# Variants of a minibinder against a Bacillota nucleotidyltransferase domain

The target was a polymerase beta nucleotidyltransferase domain-containing protein from Bacillota.

Target sequence: MIPFIEEIEDIKNQLIKLYNPSKIILFGSCAKGIAKKDSDIDLCVIGDYDNKKNRLMDMLINIESYRDIDFILYRETEWIKYIQDTATFASLINREGVVLYG

Starting binder sequence: SADKSGELGLLTAFMREALALKDAQGKDSRPLFARMVAKLKEFLRDFRAVVREQFKDATTPELRAERKAIARAHFDRTYVRFEADLQQILRDAQ

A model of the two together, with the target as the first chain:
């Protein structure tokens, strides 16, 4: 059971509208079903962009939510490369996360 | 990894190096990983507080651009500190 599903769906829709990502994955405590009332929402966003720092900053400025969101960003080429290596954070997200889009 | 397309690509490289170091030592890498994620969350929480303050009354495109420049300067300064914290975590793990 995914907690905070209405807020998570709203955030997903904002991300799609503003950034047209290729994939969005929920991970962390919400994906594991162990979130507490004050838990952050952890989202991995895979998409196309020129500069990861600038994209992260823009997302933190523009995405509106009640809860804090922790964004982890990958380009699609990075994602494909890193999930093949079991020793990466991307691989962990891929194994344990819940795909919300893409 | 020499990809310079984004500074958070460095975070991914640091986490991979941390996992490789822990594998070489035969130790569970998840606590080191958790420390690095905690530093990322601190950095993000700090920046969210800046965004809330700078944009609470930014009602015109010109004012929003000015506040974004202020927020960007803070982001860049604290990102350098965040990277230094990750490097220290890796050094301490050796």
């Amino acid at each position: 059971m995914i907690p905070f599903i209405e807020e998570i769906e709203d955030i997903k829709n904002q991300l799609i509208k503003l950034y047209n990502p290729s994939k969005i994955i929920l991970f962390g405590s919400c994906a594991k079903g162990i979130a507490k009332k004050d838990s952050d929402i952890d989202l991995c966003v895979i998409g196309d962009y020129d500069n990861k720092k600038n994209r992260l900053m823009d997302m933190l400025i523009n995405i509106e939510s009640y809860r804090d969101i922790d964004f982890i960003l990958y380009r699609e080429t990075e994602w494909i490369k890193y999930i093949q290596d079991t020793a990466t954070f991307a691989s962990l997200i891929n194994r344990e996360g819940v795909v919300l889009y893409g | 990894s020499a990809d310079k397309s984004g500074e958070l690509g460095l975070l991914t490289a640091f986490m991979r190096e941390a996992l490789a170091l822990k594998d070489a030592q035969g130790k569970d890498s998840r606590p080191l990983f958790a420390r690095m994620v905690a530093k990322l969350k601190e950095f993000l929480r700090d920046f969210r507080a800046v965004v809330r303050e700078q944009f609470k009354d930014a009602t015109t495109p010109e004012l929003r651009a000015e506040r974004k420049a202020i927020a960007r300067a803070h982001f860049d300064r604290t990102y350098v500190r965040f990277e230094a914290d990750l490097q220290q975590i890796l050094r301490d793990a050796q």

All structures were computed, so every effect on binding is a prediction rather than a measurement.

## Trial 1: Arg72Trp

Arg72Trp, in the binder's third helix, was predicted to be advantageous. Arginine had hydrogen-bonded to target Asn54 and rested against Met57, whereas tryptophan lay against target Lys53 and Met57. Its broad ring plausibly suited the methionine and the lysine's hydrocarbon stem.

The binder also shifted: its Leu8 moved from target Lys52 and Leu56 to Ile72 and Tyr74, and its Leu11 reached target Phe89. The benefit may therefore have been partly indirect. This variant became the baseline.

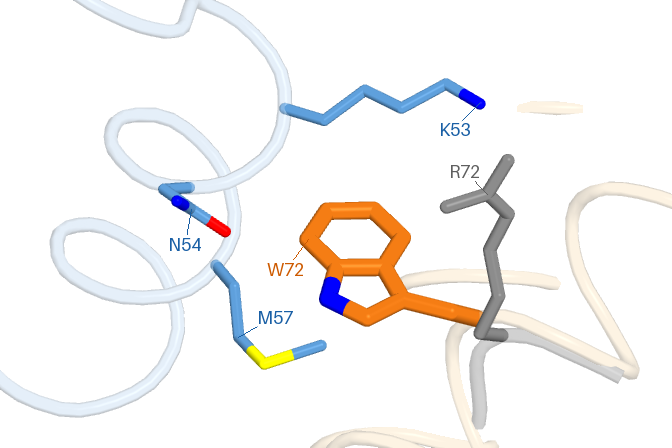
Arg72Trp near target Lys53, Asn54 and Met57, with the old binder overlaid on the new pose, the old side chain gray, the new one orange and target residues blue. Only one of the repeated predictions is pictured each time, with dashes for its possible hydrogen bonds; the text counts only contacts that most of the models share.

## Trial 2: Arg16Leu

Predicted binding was essentially unchanged by Arg16Leu in the first helix. The salt bridge to target Asp85 disappeared, and leucine only grazed target Asp85 and Ala87, suggesting that the bridge was dispensable. The baseline kept Arg16.

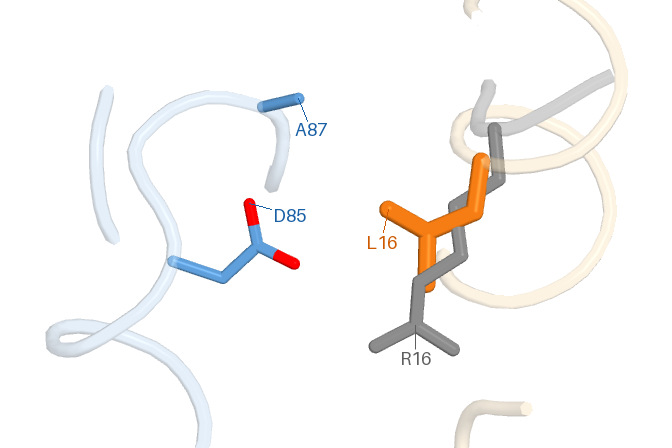
Arg16Leu beside target Asp85 and Ala87.

## Trial 3: Lys41Asn and Arg48His

Together, Lys41Asn and Arg48His in the second helix were expected to hurt greatly. Binder Asn41 lacked lysine's salt bridge to target Asp42. Binder His48 retained contact with target Leu60 and a hydrogen bond to the Ile69 backbone, but lost arginine's bridges to target Asp40, Asp68 and Asp70. Removing positive charge from beside this acidic patch was the likely cause, though neither change was isolated. Both were discarded.

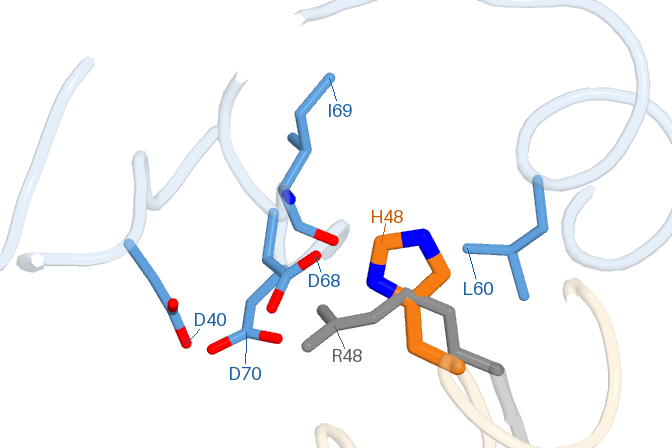
Arg48His among target Asp40, Leu60, Asp68, Ile69 and Asp70.

## Trial 4: Glu42Lys

Glu42Lys was predicted to be tolerated. Neither side chain at this second-helix position made lasting contact with the target, which probably explained why reversing the charge mattered so little. The baseline stayed as it was.

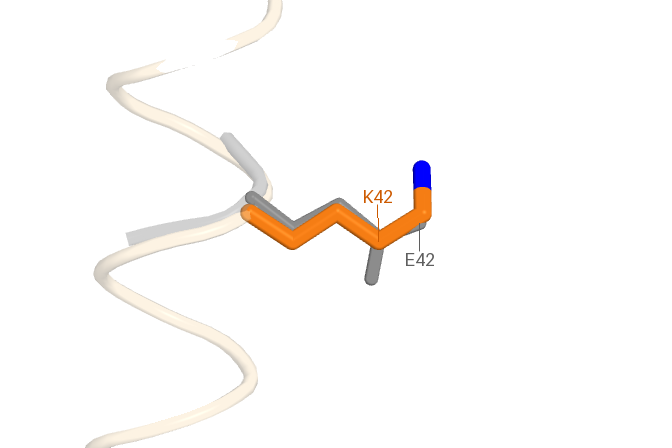
Glu42Lys, with no target residue near enough to be drawn.

## Trial 5: Arg16Glu

With Arg16Glu, predicted binding was reduced. Glutamate gave up the bridge to target Asp85 and found no stable partner. Because leucine had lost the same bridge without penalty, the likelier problem was a negative charge in the neighborhood of that aspartate. The change was dropped.

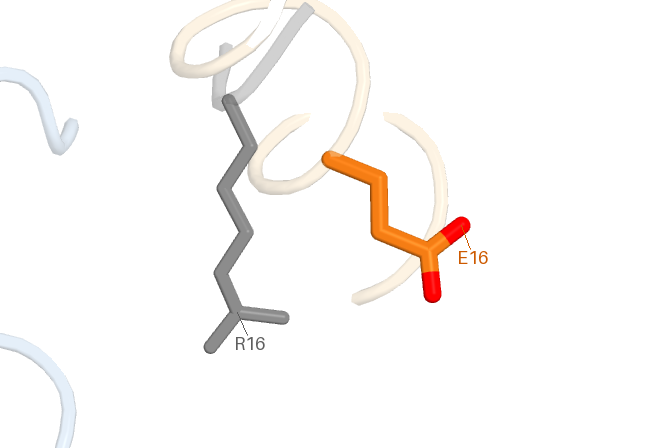
Arg16Glu, with the old binder overlaid on the new pose and no target residue close enough to show.

## Trial 6: Arg16Tyr, Arg45Thr and Phe47His

The combination of Arg16Tyr, Arg45Thr and Phe47His left predicted binding about unchanged. Binder Tyr16 hydrogen-bonded to target Asp85 and lay against Ala87 and Thr88. In the binder's second helix, Thr45 lost the bridges to target Asp40 and Asp70, while His47 kept target Leu56 but let go of Met57 and Leu60. Binder Lys41 gained a bridge to target Asp70, so gains may have offset losses. None of the changes was carried forward.

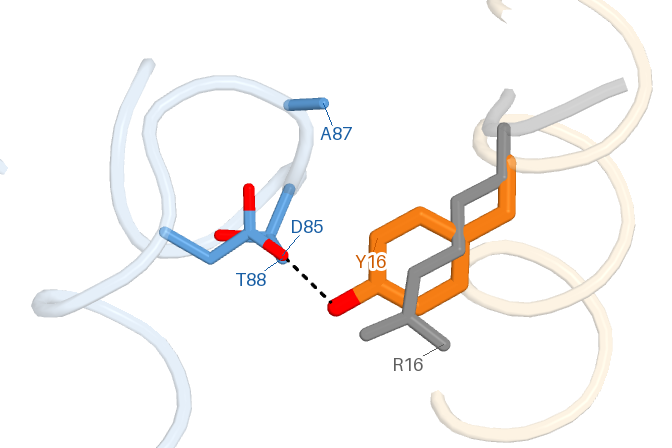
Arg16Tyr with target Asp85, Ala87 and Thr88.

## Trial 7: Leu40Met and Phe55Glu

Pairing Leu40Met with Phe55Glu, both in the second helix, was predicted to be damaging. Binder Met40 kept contact with target Phe89 and added Ile72. Binder Phe55 had covered target Met57 and Ile61, whereas glutamate reached only Ile61. A charge against that nonpolar surface may have been costly, although the methionine could not be excluded as a cause. The baseline was retained.

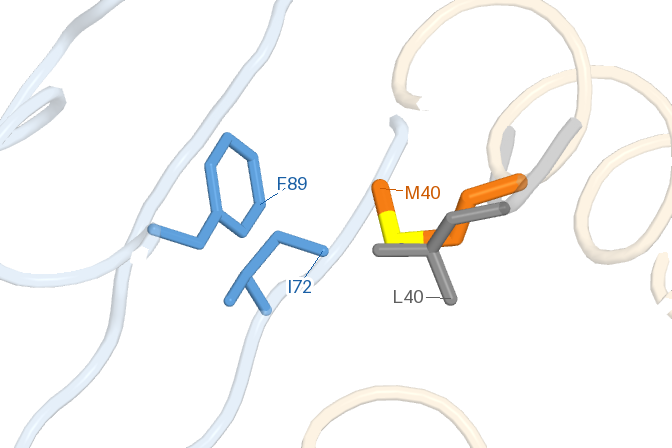
Leu40Met next to target Ile72 and Phe89.

## Trial 8: Ser5Glu and Leu19Lys

Ser5Glu and Leu19Lys were jointly expected to help. Position 5, in the binder's opening loop, had no persistent target contact before or after. In the first helix, Lys19 settled against target Ala87, which leucine had only brushed, and binder Phe33 also reached Ala87. Closer packing there may have contributed, but neither change could be credited alone. Both entered the baseline.

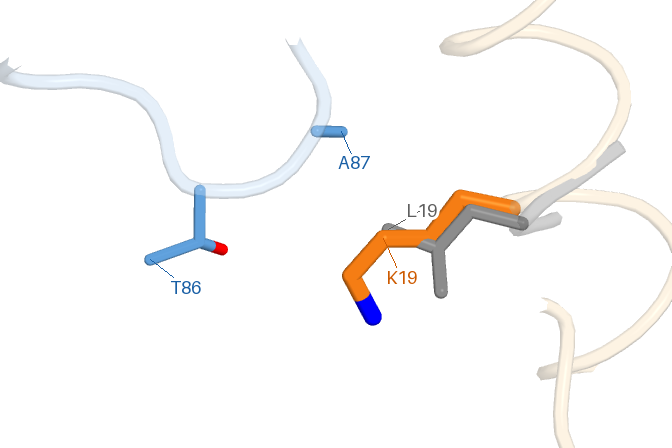
Leu19Lys near target Thr86 and Ala87.

## Trial 9: Leu44Trp

Predicted binding was sharply reduced by Leu44Trp in the second helix. Leucine had sat loosely by target Leu56, Phe71 and Ile72, and tryptophan pressed against Phe71 and Ile72. Nearby, however, binder Arg45 lost its bridge to target Asp70, binder Phe47 left target Leu56, and binder Arg48 lost its hydrogen bond to the target Ile69 backbone. The bulky ring apparently disturbed its neighbors, and Leu44 stayed.

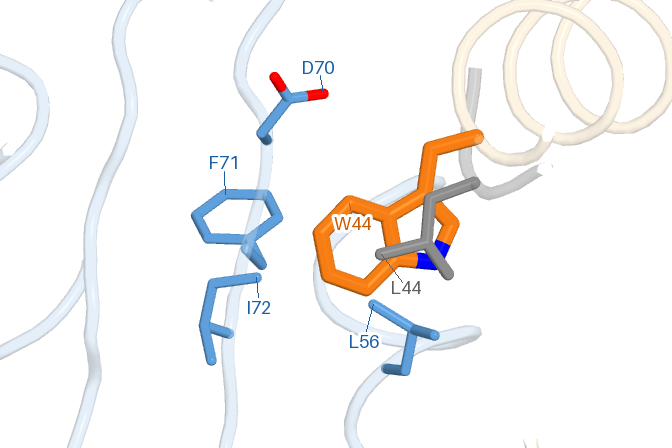
Leu44Trp among target Leu56, Asp70, Phe71 and Ile72.

## Trial 10: Val37Leu, Lys68Met and Trp72Arg

As a set, Val37Leu, Lys68Met and Trp72Arg were predicted to be highly damaging. Binder positions 37 and 68 still met target Phe89 and Met57, respectively. The restored Arg72 lost target Lys53 and scarcely reached Met57, and binder Phe33 parted from target Ala87. A penalty for removing tryptophan agreed with the first trial, though the other changes may have added to it. The set was rejected.

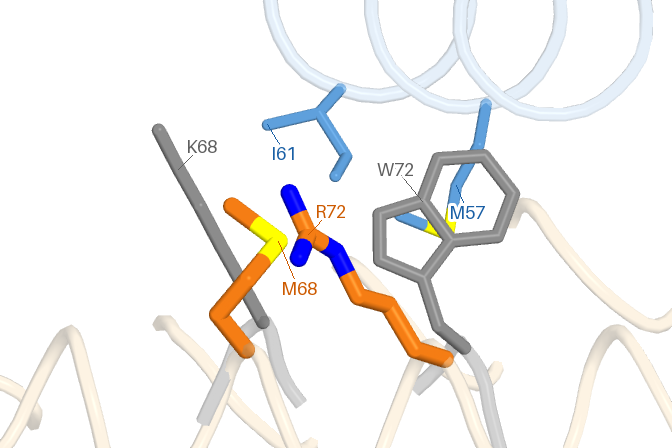
Trp72Arg and Lys68Met near target Met57 and Ile61, with the old binder overlaid on the new pose.

## Trial 11: Arg52Tyr and Asp76Glu

Arg52Tyr with Asp76Glu was expected to hurt severely. In the binder's second helix, Tyr52 lost arginine's bridge to target Asp68, and Arg45 also lost its bridge to target Asp70. In the third helix, Glu76 formed a bridge to target Lys53, which aspartate had hardly reached. Weaker pairing with the acidic patch may have outweighed that gain, but the effects were not separated. Neither change was kept.

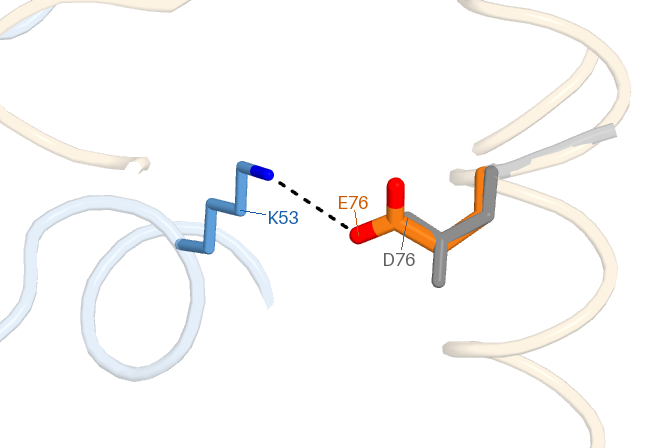
Asp76Glu beside target Lys53.

## Trial 12: Arg48Phe

On its own, Arg48Phe greatly reduced predicted binding. Phenylalanine preserved contact with target Leu60 but could supply neither the bridges to target Asp40, Asp68 and Asp70 nor the hydrogen bond to the Ile69 backbone. Nonpolar contact alone seemed insufficient here, and the earlier histidine variant likewise pointed to a need for positive charge. Arg48 remained in the baseline.

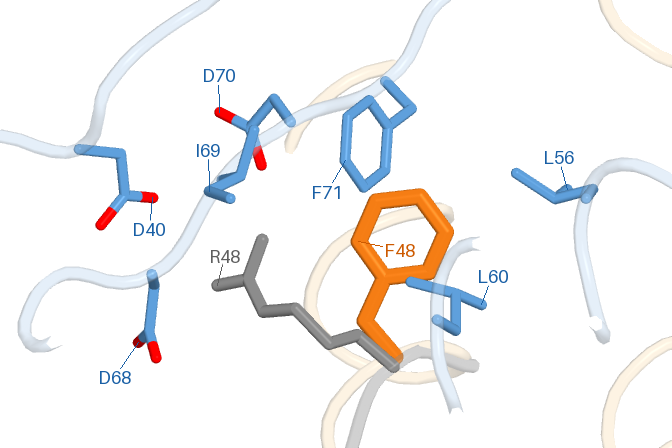
Arg48Phe with target Asp40, Leu56, Leu60, Asp68, Ile69, Asp70 and Phe71.

## Trial 13: Leu11Ala, Val51Tyr and Arg64Val

Leu11Ala, Val51Tyr and Arg64Val, one in each helix, were together predicted to be very damaging. Binder Ala11 no longer reached target Phe89, and Val64 lost a marginal contact with target Ile61. Binder Tyr51 kept target Met57 and Leu60, adding Ile61 and a hydrogen bond to the Met57 backbone. Lost packing at Phe89 or the tyrosine's bulk might have been responsible, but the contacts did not settle which. All were set aside.

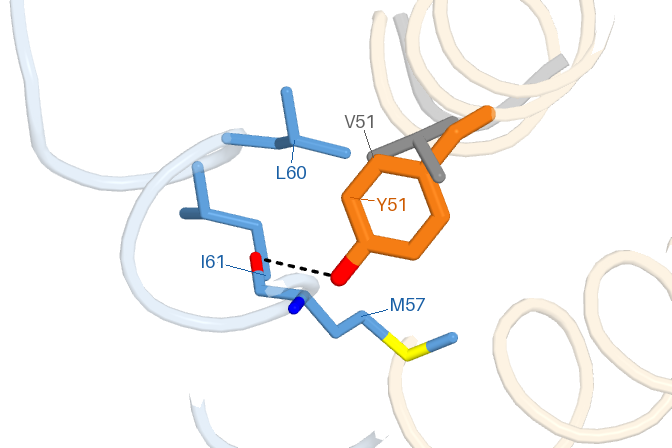
Val51Tyr alongside target Met57, Leu60 and Ile61.

## Trial 14: Lys19His

Lys19His was predicted to be tolerated. Histidine rested against target Ala87 as lysine had, suggesting that this contact did not specifically require lysine. The baseline kept Lys19.

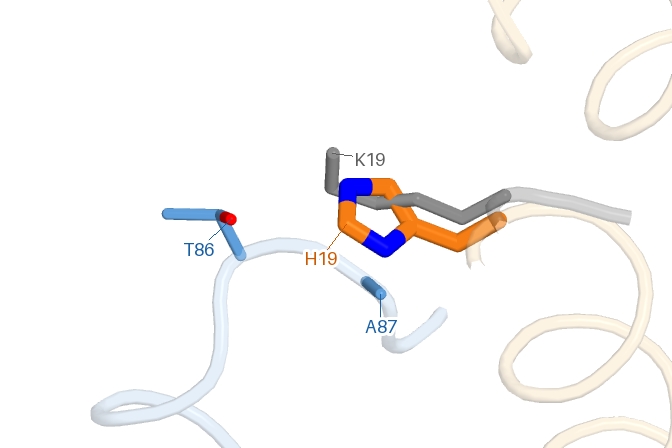
Lys19His near target Thr86 and Ala87.

## Trial 15: Arg45Tyr and Phe55Leu

Predicted binding was reduced when Arg45Tyr accompanied Phe55Leu. Binder Tyr45 gave up the bridges to target Asp40 and Asp70 and only skimmed Asp68. Binder Leu55 held target Ile61 but lost Met57. Either change could have mattered, although the same bridges had been lost without net cost in the sixth trial. The baseline stood.

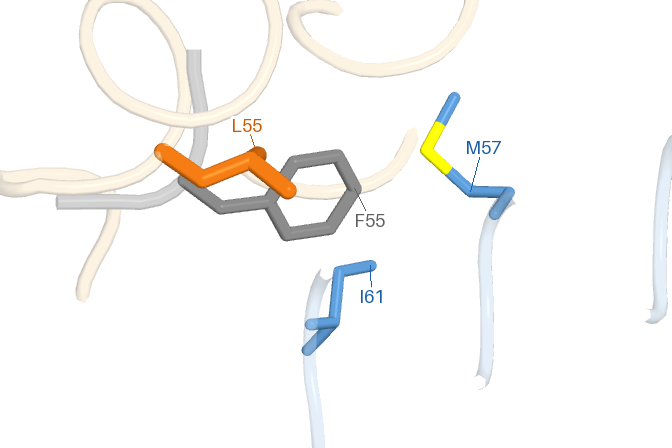
Phe55Leu beside target Met57 and Ile61.

## Trial 16: Thr12Ala, Leu21Gln and Phe55Met

Taken together, Thr12Ala, Leu21Gln and Phe55Met were predicted to be advantageous. In the binder's first helix, Ala12 kept target Tyr82 but lost Thr88, and position 21 remained without a steady partner. Binder Met55 retained target Ile61 but not Met57. Elsewhere, binder Glu5 gained a backbone hydrogen bond with target Lys52, binder Arg45 packed against target Asp70, and binder Arg16 lost its bridge to target Asp85. These mixed shifts did not clearly explain the result. All three changes joined the baseline.

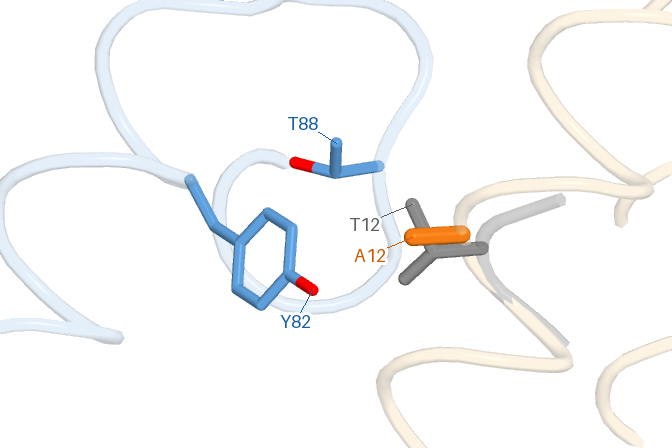
Thr12Ala with target Tyr82 and Thr88.

## The final design and what the target wants

The best design came from trial 16 and carried Ser5Glu, Thr12Ala, Leu19Lys, Leu21Gln, Phe55Met and Arg72Trp. Its predicted binding was greatly improved over the start, and its interface was modeled with confidence.

Final binder sequence: SADKEGELGLLAAFMREAKAQKDAQGKDSRPLFARMVAKLKEFLRDFRAVVREQMKDATTPELRAERKAIAWAHFDRTYVRFEADLQQILRDAQ

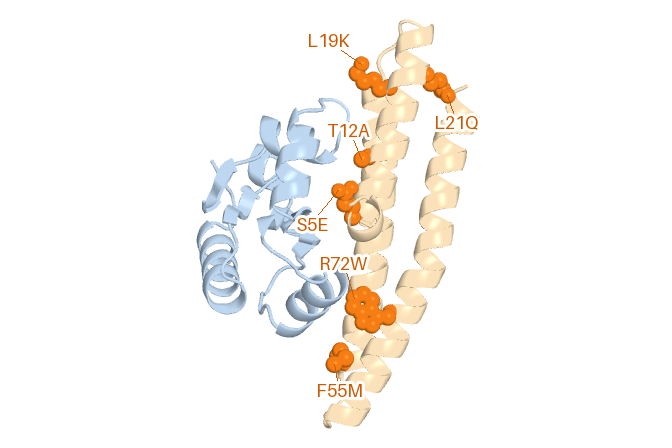
The whole final complex, with the target pale blue, the binder pale orange and side chains that differ from the start as orange spheres.

The predictions favored positive side chains on the binder's second helix facing target Asp40, Asp42, Asp68 and Asp70. Binder Arg48 had the clearest support, while its neighbors Lys41, Arg45 and Arg52 were changed only in combinations. Nonpolar packing was favored around target Leu56, Met57, Leu60 and Ile61, supplied by binder Phe47, Val51, Met55 and Trp72, of which only the tryptophan was tested alone. Binder Leu11, Met15, Val37 and Leu40 gave similar cover to target Phe89.

Binder positions 16, 19 and 42 allowed some variety. The predictions argued against glutamate at 16, a bulky ring at 44 and loss of the charge at 48, and less certainly against glutamate at 55 or a shortened side chain at 11. Extra contacts did not improve predicted binding when they came at the expense of the network around the target's acidic patch.